# Mutations in a minibinder against an outer membrane lipoprotein-sorting protein

The binder covers a mixed surface on the outer membrane lipoprotein-sorting protein from Bacteroidota. Strands, a helix and nearby loops present aromatic and aliphatic side chains, exposed backbone groups and scattered charges. The binder has 67 residues and meets this surface mainly with its first and second helices. All structures and binding effects described here are computed predictions, not experimental measurements.

Target sequence: MLTRYFLFGLLLLASPLLAQKTDNPPAEGFDMAGSDARAVQIADEVMAAQGGRKAWDNTHHIAWTFLGFRRLHWDKWTGDVRIDNLRNDQTILVNINTEKGRVFRNGKEETNPDSVAKYVKQGKGAWINDAYWLLMPFKLKDSGVTLKDLGEAKTEDGKPADLIQLTFKGVGNTPDNKYHVWVDKATRLVSQWAYYPKFTDEKPGFTLPWTDYQTYGQIKLSGKRGPRELSDIRVFTKLPKSVYTSFERPK

Starting binder sequence: MFYVSEDEKKRSMERLIELLKRRKEAKRKGKFGDREDEDQNEIDNLYLILEAYIGYEKLYEKIKEYL

Structure prediction before any mutation:
Amino acid sequence: MLTRYFLFGLLLLASPLLAQKTDNPPAEGFDMAGSDARAVQIADEVMAAQGGRKAWDNTHHIAWTFLGFRRLHWDKWTGDVRIDNLRNDQTILVNINTEKGRVFRNGKEETNPDSVAKYVKQGKGAWINDAYWLLMPFKLKDSGVTLKDLGEAKTEDGKPADLIQLTFKGVGNTPDNKYHVWVDKATRLVSQWAYYPKFTDEKPGFTLPWTDYQTYGQIKLSGKRGPRELSDIRVFTKLPKSVYTSFERPK
Amino acid sequence: MFYVSEDEKKRSMERLIELLKRRKEAKRKGKFGDREDEDQNEIDNLYLILEAYIGYEKLYEKIKEYL
């Protein structure tokens, strides 16, 4: 206790760095000023319930099948992503930070630079979408997010929850959309979400449960969204480089 | 448990049709860009959810004129 309080005693800085030793610091572009303090606290509780920020940061490779449509492999530390379309032969290899990559489609590697850039951008967009469906609970304090506390509410199956709203500024492809997110009162896990195509919509386009939480490495992930699932979820400490460099699909 | 209201199915269908109309008009005009890529992800999400609720045949009958 004394050691920690002596470190805190350097508050001379009143510097937020010394006063703020948090387990879940926000991303640089998170809208802290526009967010409700209680909603930010709920987001921190969600992070803790999912395994905590250190466990999330230490998670290296994640792979999952999005709604039976795409298979993704993501190296969180490098930004390399593999996206296999499960309905055709298309594979996109992209680094989400540099926006560079390679594309296989129609039996061959795409060589036209404008075509490659188009599909690589589409691949990054698919990664944004598909990762959000699996990993939204870890992204509540990401760049561009504003959190509002909507008070207590029940899920569609009658369980008590805290309800928060997520809106987005300067991010994504639908900047006018919003989400409502239910955080279970007992477990502090996300238990339901609702998608609103437009912020001004009074009713959602869809409401889906978040169920079937399992542990993958050090984190908990939900694999079911009502009628659809995020399946074959895997976490790896190591994967061959060929997963991110070869068009031959992983086994 | 799988719960969805008839009102939500209706709203999801209306949104899907709105996006398909937008895509069809963009194709007619030869206008491709960031919005079409963004719309495509939402189209895919809505299609997959609605297909699970009402089945491929019923979904196709409702959207075929906008394809």

Each variant is made from, and compared with, the current lead, which at first is the starting binder.

1. What does reversing a charge in the binder's second helix, with Glu38Arg, do? Predicted affinity is higher, and this variant becomes the current lead. Glu38 rests against target Asn173, whereas the arginine only grazes it. Elsewhere, binder Phe2 gains contact with target Thr207, Leu208 and Pro209, and binder Ile49 loses target Arg228. The local contacts do not explain the gain, which may reflect the new Phe2 packing or reduced repulsion within an acidic stretch of the binder.

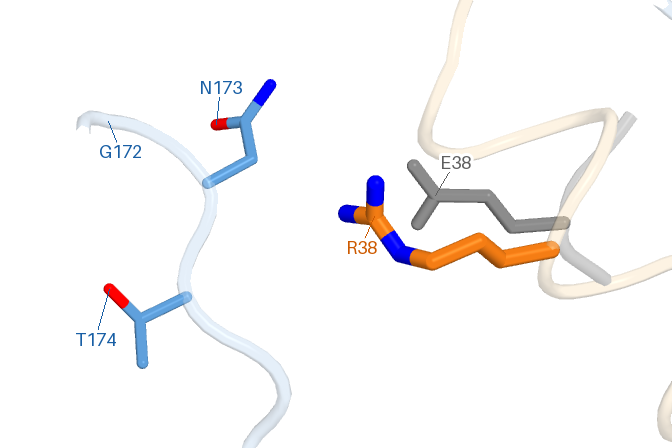
Glu38Arg beside target Gly172, Asn173 and Thr174, with the old side chain in gray, the new one in orange and target residues in blue. Throughout, dashed lines are the polar contacts of just the one model drawn; the discussion ignores those that don't recur across predictions.

2. How does Arg15Tyr, in the first helix, fare? It is strongly disfavored by the calculation. Arg15 lies against target Pro197, and with tyrosine the binder has no reliable predicted placement. Aromatic rings often stack well on proline, but this site may need arginine's flexibility or charge.

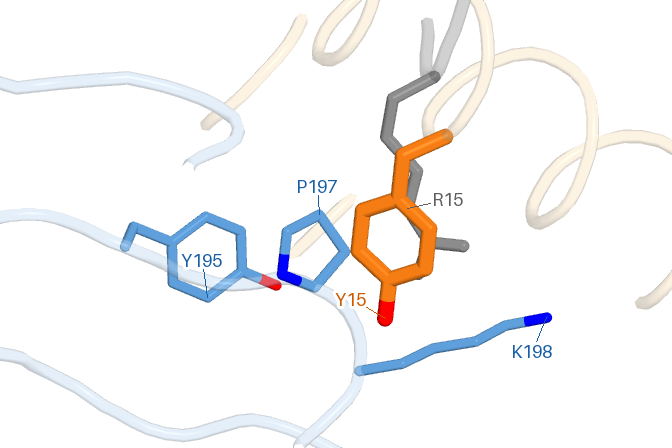
Arg15Tyr with target Tyr195, Pro197 and Lys198.

3. What about a small side chain at the same position, Arg15Ala? The result is a large predicted loss. Alanine offers little reach toward target Pro197, and the binding mode is again uncertain. Since both a ring and a methyl group fare badly, excess bulk alone is unlikely to be the explanation.

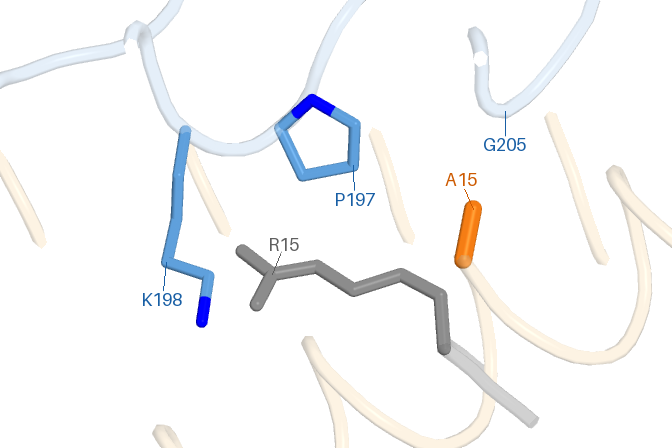
Arg15Ala with target Pro197, Lys198 and Gly205.

4. Does Met13Thr, also in the first helix, change the prediction? It gives a better predicted binder and is carried forward with Glu38Arg in the current lead. Neither methionine nor threonine keeps a steady contact with the target. However, binder Tyr3 gains packing against target Glu156 and Gln192 and a hydrogen bond to Gln192, while binder Phe2 leaves target Thr207, Leu208 and Pro209. The benefit is probably indirect, perhaps arising from how the binder's N-terminus settles.

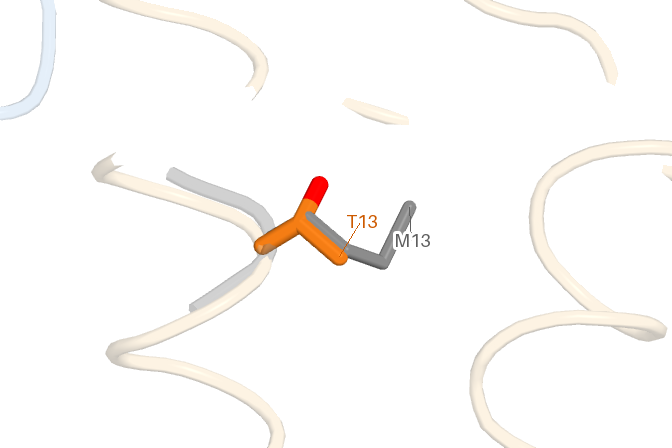
Met13Thr, with no target residue near enough to be drawn.

5. What follows when Leu48Phe enlarges a hydrophobic side chain in the second helix? Predicted affinity is much lower. Leu48 fits against target Leu67 and Phe69, and its backbone hydrogen-bonds to target Arg228. Phenylalanine touches Leu67 and Arg228 but loses Phe69 and the hydrogen bond. The binder shifts, and its Tyr3 parts from target Glu156 and Gln192, suggesting that the ring does not fit the space leucine occupies.

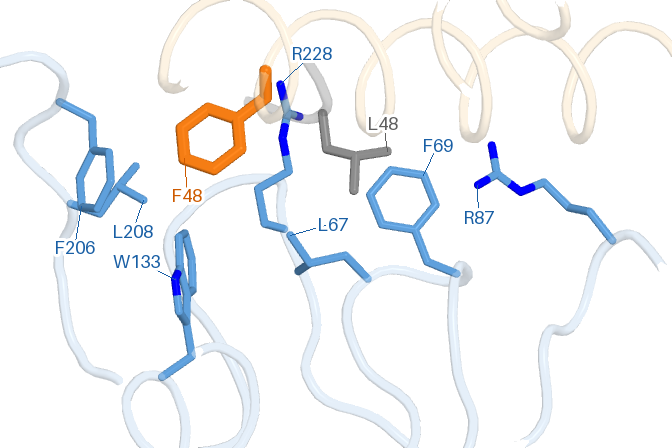
Leu48Phe among target residues including Leu67, Phe69, Trp133 and Arg228.

6. How does the calculation treat Glu8Leu, near the start of the first helix? The mutation is strongly disfavored. Glu8 lies along target Gly205, Phe206 and Thr207, hydrogen-bonding to both the backbone and the side chain of Thr207. A leucine side chain cannot form these bonds, which may be why no dependable complex is predicted.

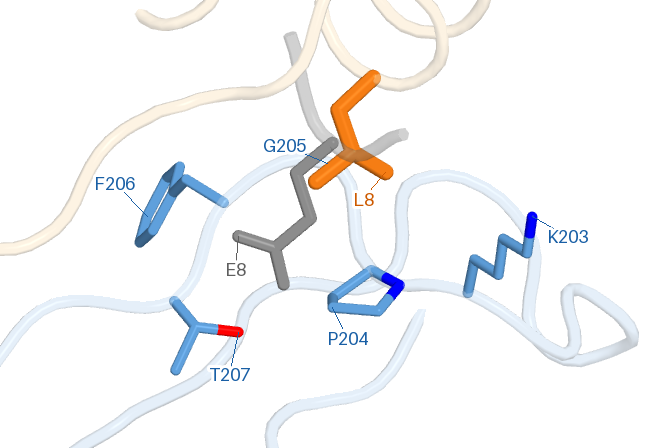
Glu8Leu beside the target segment from Lys203 to Thr207.

7. Does a differently branched side chain, Glu8Ile, behave another way? It too is computed to be highly unfavorable. Isoleucine has no polar group to offer target Thr207, and the binder's position is left unresolved. Hydrophobic bulk seems to be no substitute for glutamate's hydrogen bonds.

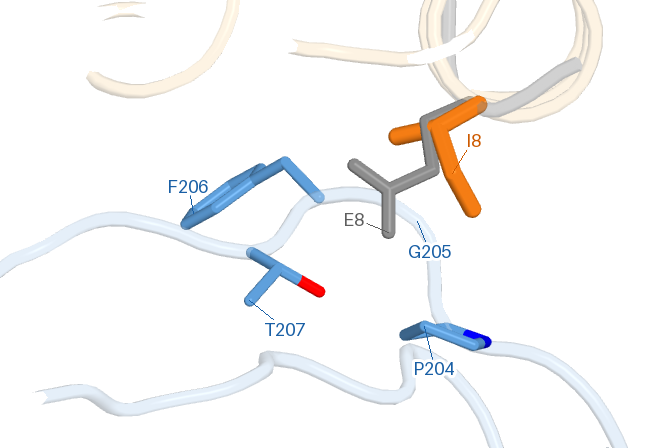
Glu8Ile laid onto the earlier design's pose, with target Pro204, Gly205, Phe206 and Thr207.

8. What is the effect of Arg11Tyr, a helical turn further along? The variant is a far poorer predicted binder. Arg11 leans on target Lys203 despite their like charges and hydrogen-bonds to the backbone of target Pro204. Tyrosine removes the repulsion, contacts target Lys203, Pro204 and Gly205, and bonds to target Asp201 instead. The exchange looks attractive, but arginine's backbone hydrogen bond appears to be worth more.

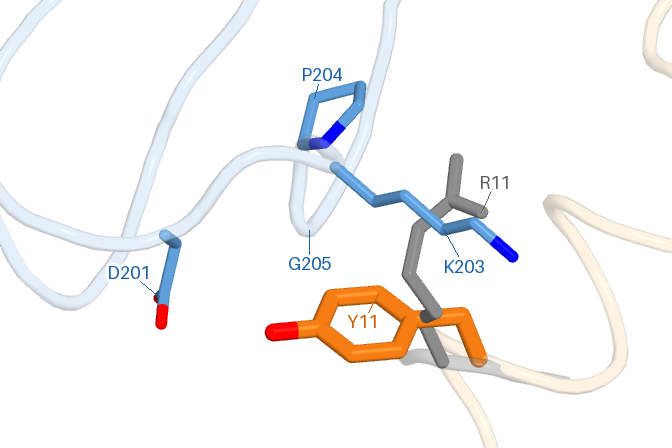
Arg11Tyr with target Asp201, Lys203, Pro204 and Gly205.

9. How does a short polar residue do at position 8, in Glu8Thr? Predicted affinity falls sharply. Threonine only brushes target Gly205 and makes neither of glutamate's bonds to target Thr207, presumably for lack of reach. Binder Phe2 picks up target Pro209, but binder Tyr3 loses target Gln192 and Thr207.

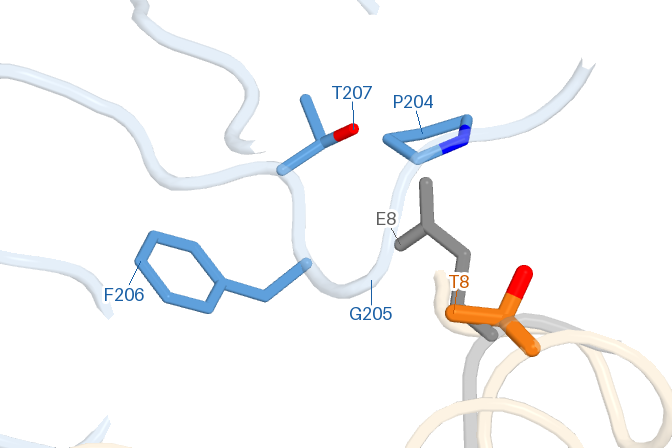
Glu8Thr with target Pro204, Gly205, Phe206 and Thr207.

10. What comes of Asn45Met, in the middle of the second helix? It brings a predicted loss. Asn45 hydrogen-bonds to target Asn129 and sits against target Trp133. Methionine keeps Trp133 and reaches target Tyr195 and Phe206, but the hydrogen bond goes, as does the contact of binder Asn41 with Asn129. Wider packing against aromatic rings apparently does not repay the lost polar pairing.

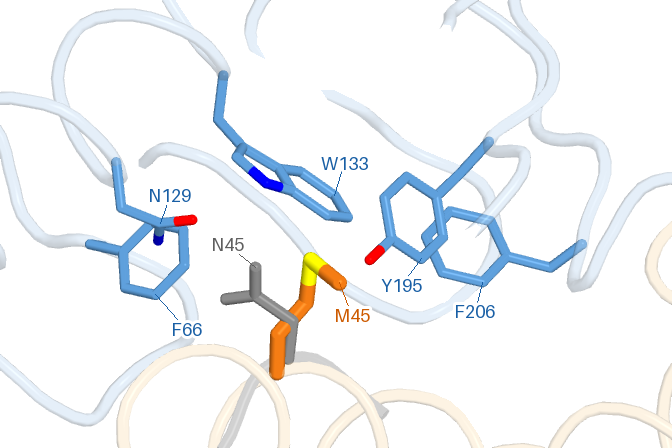
Asn45Met with target Phe66, Asn129, Trp133, Tyr195 and Phe206.

11. And Asn41Val, one turn earlier? Predicted affinity is essentially unchanged, and the mutation is not kept. Valine preserves the contact with target Asn129 but gives up asparagine's hydrogen bond to the backbone of target Gly125, while binder Ile49 gains target Phe206. Either that bond contributes little or the new packing offsets it.

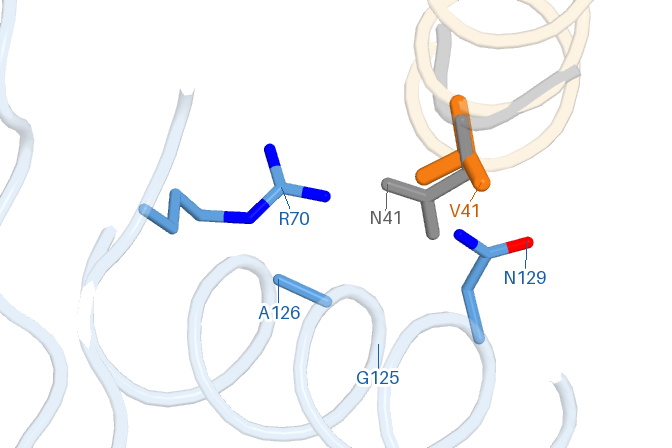
Asn41Val with target Arg70, Gly125, Ala126 and Asn129.

12. Where does Arg35Gln, early in the second helix, stand against the current lead? It is heavily disfavored by the calculation. Arg35 only skims target Asn173, and glutamine has no lasting target contact, so the direct contacts do not explain an effect this large. The cause may be indirect, since binder Tyr3 loses target Gln192 and Thr207, binder Phe2 meets target Pro209, and binder Glu8 comes near the like charge of target Glu156.

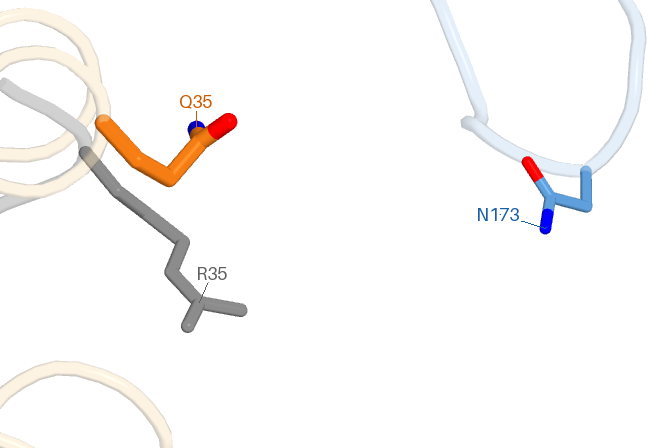
Arg35Gln with target Asn173.

13. What happens when Glu42Met puts a nonpolar side chain of similar length in the second helix? The predicted loss is large. Glu42 both rests on target Tyr195 and hydrogen-bonds to it, whereas the methionine variant cannot be placed with confidence. The carboxylate's bond to the tyrosine is probably what matters.

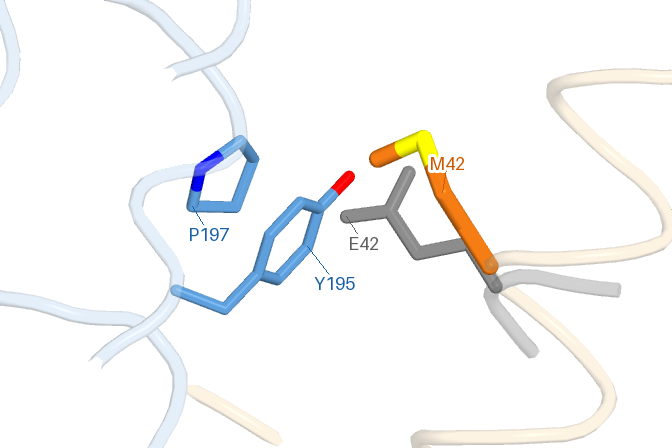
Glu42Met with target Tyr195 and Pro197.

14. How does Asp37Leu, which replaces another acid in that helix, compare? It is computed to be about neutral, so the current lead keeps Asp37. Aspartate touches and hydrogen-bonds to target Gln122, while leucine lies against both target Lys121 and Gln122. Binder Arg35 also gains a salt bridge to target Asp176, and binder Arg38 a hydrogen bond to the backbone of target Asn173. These additions may balance the lost bond.

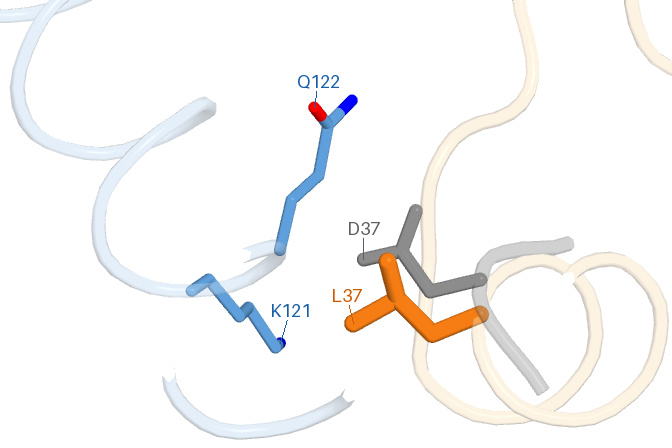
Asp37Leu with target Lys121 and Gln122.

15. What does an amide do at position 8, in Glu8Asn? It makes a much poorer predicted binder. Asparagine still touches target Thr207 and bonds to its backbone, but lacks glutamate's bond to the Thr207 side chain and its packing along target Gly205 and Phe206. Binder Tyr3 trades target Gln192 and Thr207 for Asp157, and binder Phe2 and Arg11 gain target Gly226 and Pro204, respectively. Reproducing part of glutamate's pattern seems insufficient.

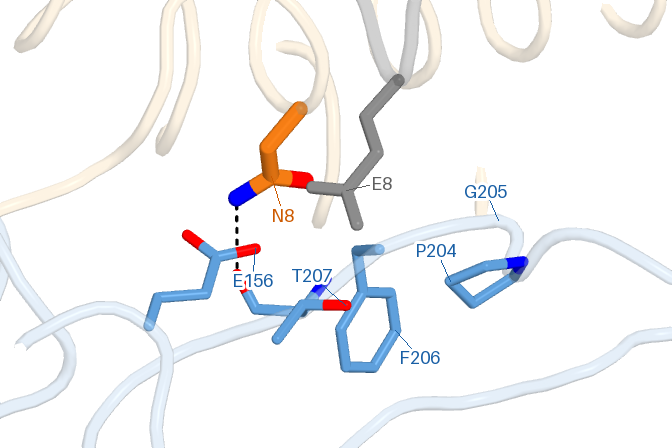
Glu8Asn with target Glu156 and the segment from Pro204 to Thr207.

16. How does Arg11Phe fare in the first helix? It is computed to be very unfavorable. The phenyl ring cannot replace arginine's hydrogen bond to the backbone of target Pro204, and no trustworthy binding mode emerges. Together with the tyrosine variant, this suggests a need for a long, flexible hydrogen-bond donor.

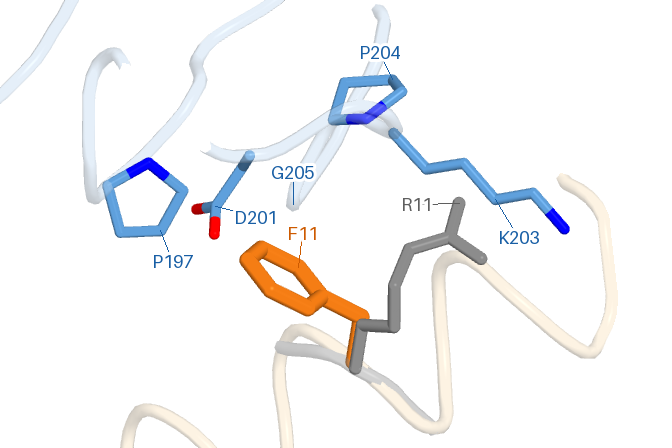
Arg11Phe laid onto the earlier design's pose, with target residues including Asp201, Lys203 and Pro204.

17. What does Tyr53Arg do at the far end of the second helix? It lowers predicted affinity greatly. Tyr53 covers target Leu208 and Pro227, and arginine retains only Pro227. Salt bridges form from binder Asp7 to target Lys203 and from binder Asp44 to target Arg70, but binder Tyr3 loses target Gln192 and binder Asp37 its bond to target Gln122. A charged group likely suits this nonpolar patch poorly.

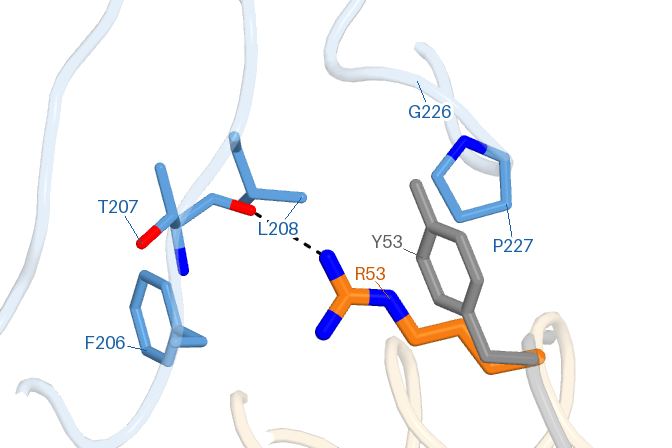
Tyr53Arg with target residues including Phe206, Leu208 and Pro227.

18. What if only the hydroxyl is removed, with Tyr53Phe? Predicted binding stays about level, and the current lead retains tyrosine. Phenylalanine keeps the contacts with target Leu208 and Pro227, and binder Ile49 adds target Phe206. Set beside the arginine variant, this points to the ring as the useful part of Tyr53.

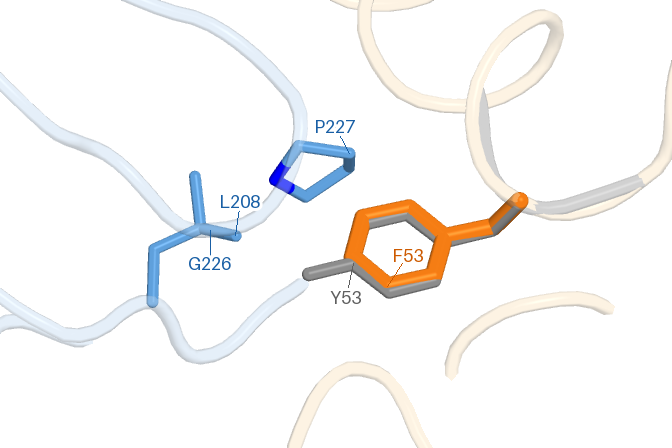
Tyr53Phe with target Leu208, Gly226 and Pro227.

The best design of the series is Glu38Arg/Met13Thr, a far better predicted binder than the start, with a confidently modelled interface.

Final binder sequence: MFYVSEDEKKRSTERLIELLKRRKEAKRKGKFGDREDRDQNEIDNLYLILEAYIGYEKLYEKIKEYL

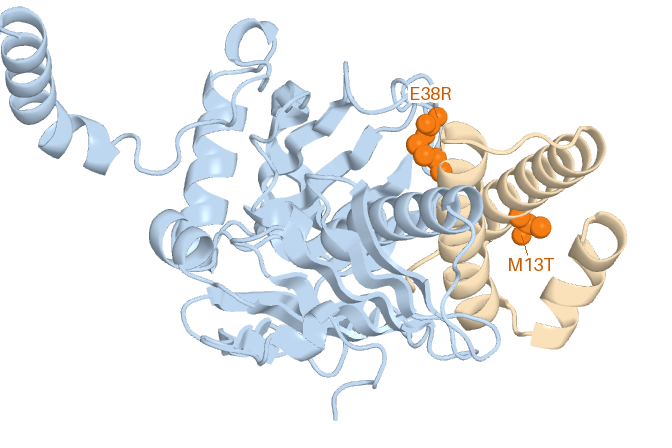
The whole final complex, with the target in pale blue, the binder in pale orange and the changed side chains, binder Thr13 and Arg38, as orange spheres.

The predictions favor a binder that makes precise polar contacts with the target segment from Pro204 to Thr207. In the first helix, that means glutamate at position 8 for target Thr207 and arginine at 11 for the backbone of target Pro204, along with arginine at 15 against target Pro197. In the second helix, they favor Glu42 and Asn45 as hydrogen-bond partners for target Tyr195 and Asn129. Nonpolar packing is best served, among the residues compared, by leucine at 48 against target Leu67 and Phe69 and by an aromatic ring at 53 over target Leu208 and Pro227.

Binder Thr13, Arg35 and Arg38 are also favored despite little or no direct contact, possibly through effects elsewhere, such as the seating of the binder's N-terminus. Positions 37 and 41 accept leucine and valine, respectively, with no predicted gain. The calculations argue against trading the main hydrogen bonds for hydrophobic bulk, shortening the side chain at 8, replacing the arginines at 11, 15 or 35, placing a ring at 48, or exchanging the ring at 53 for a positive charge.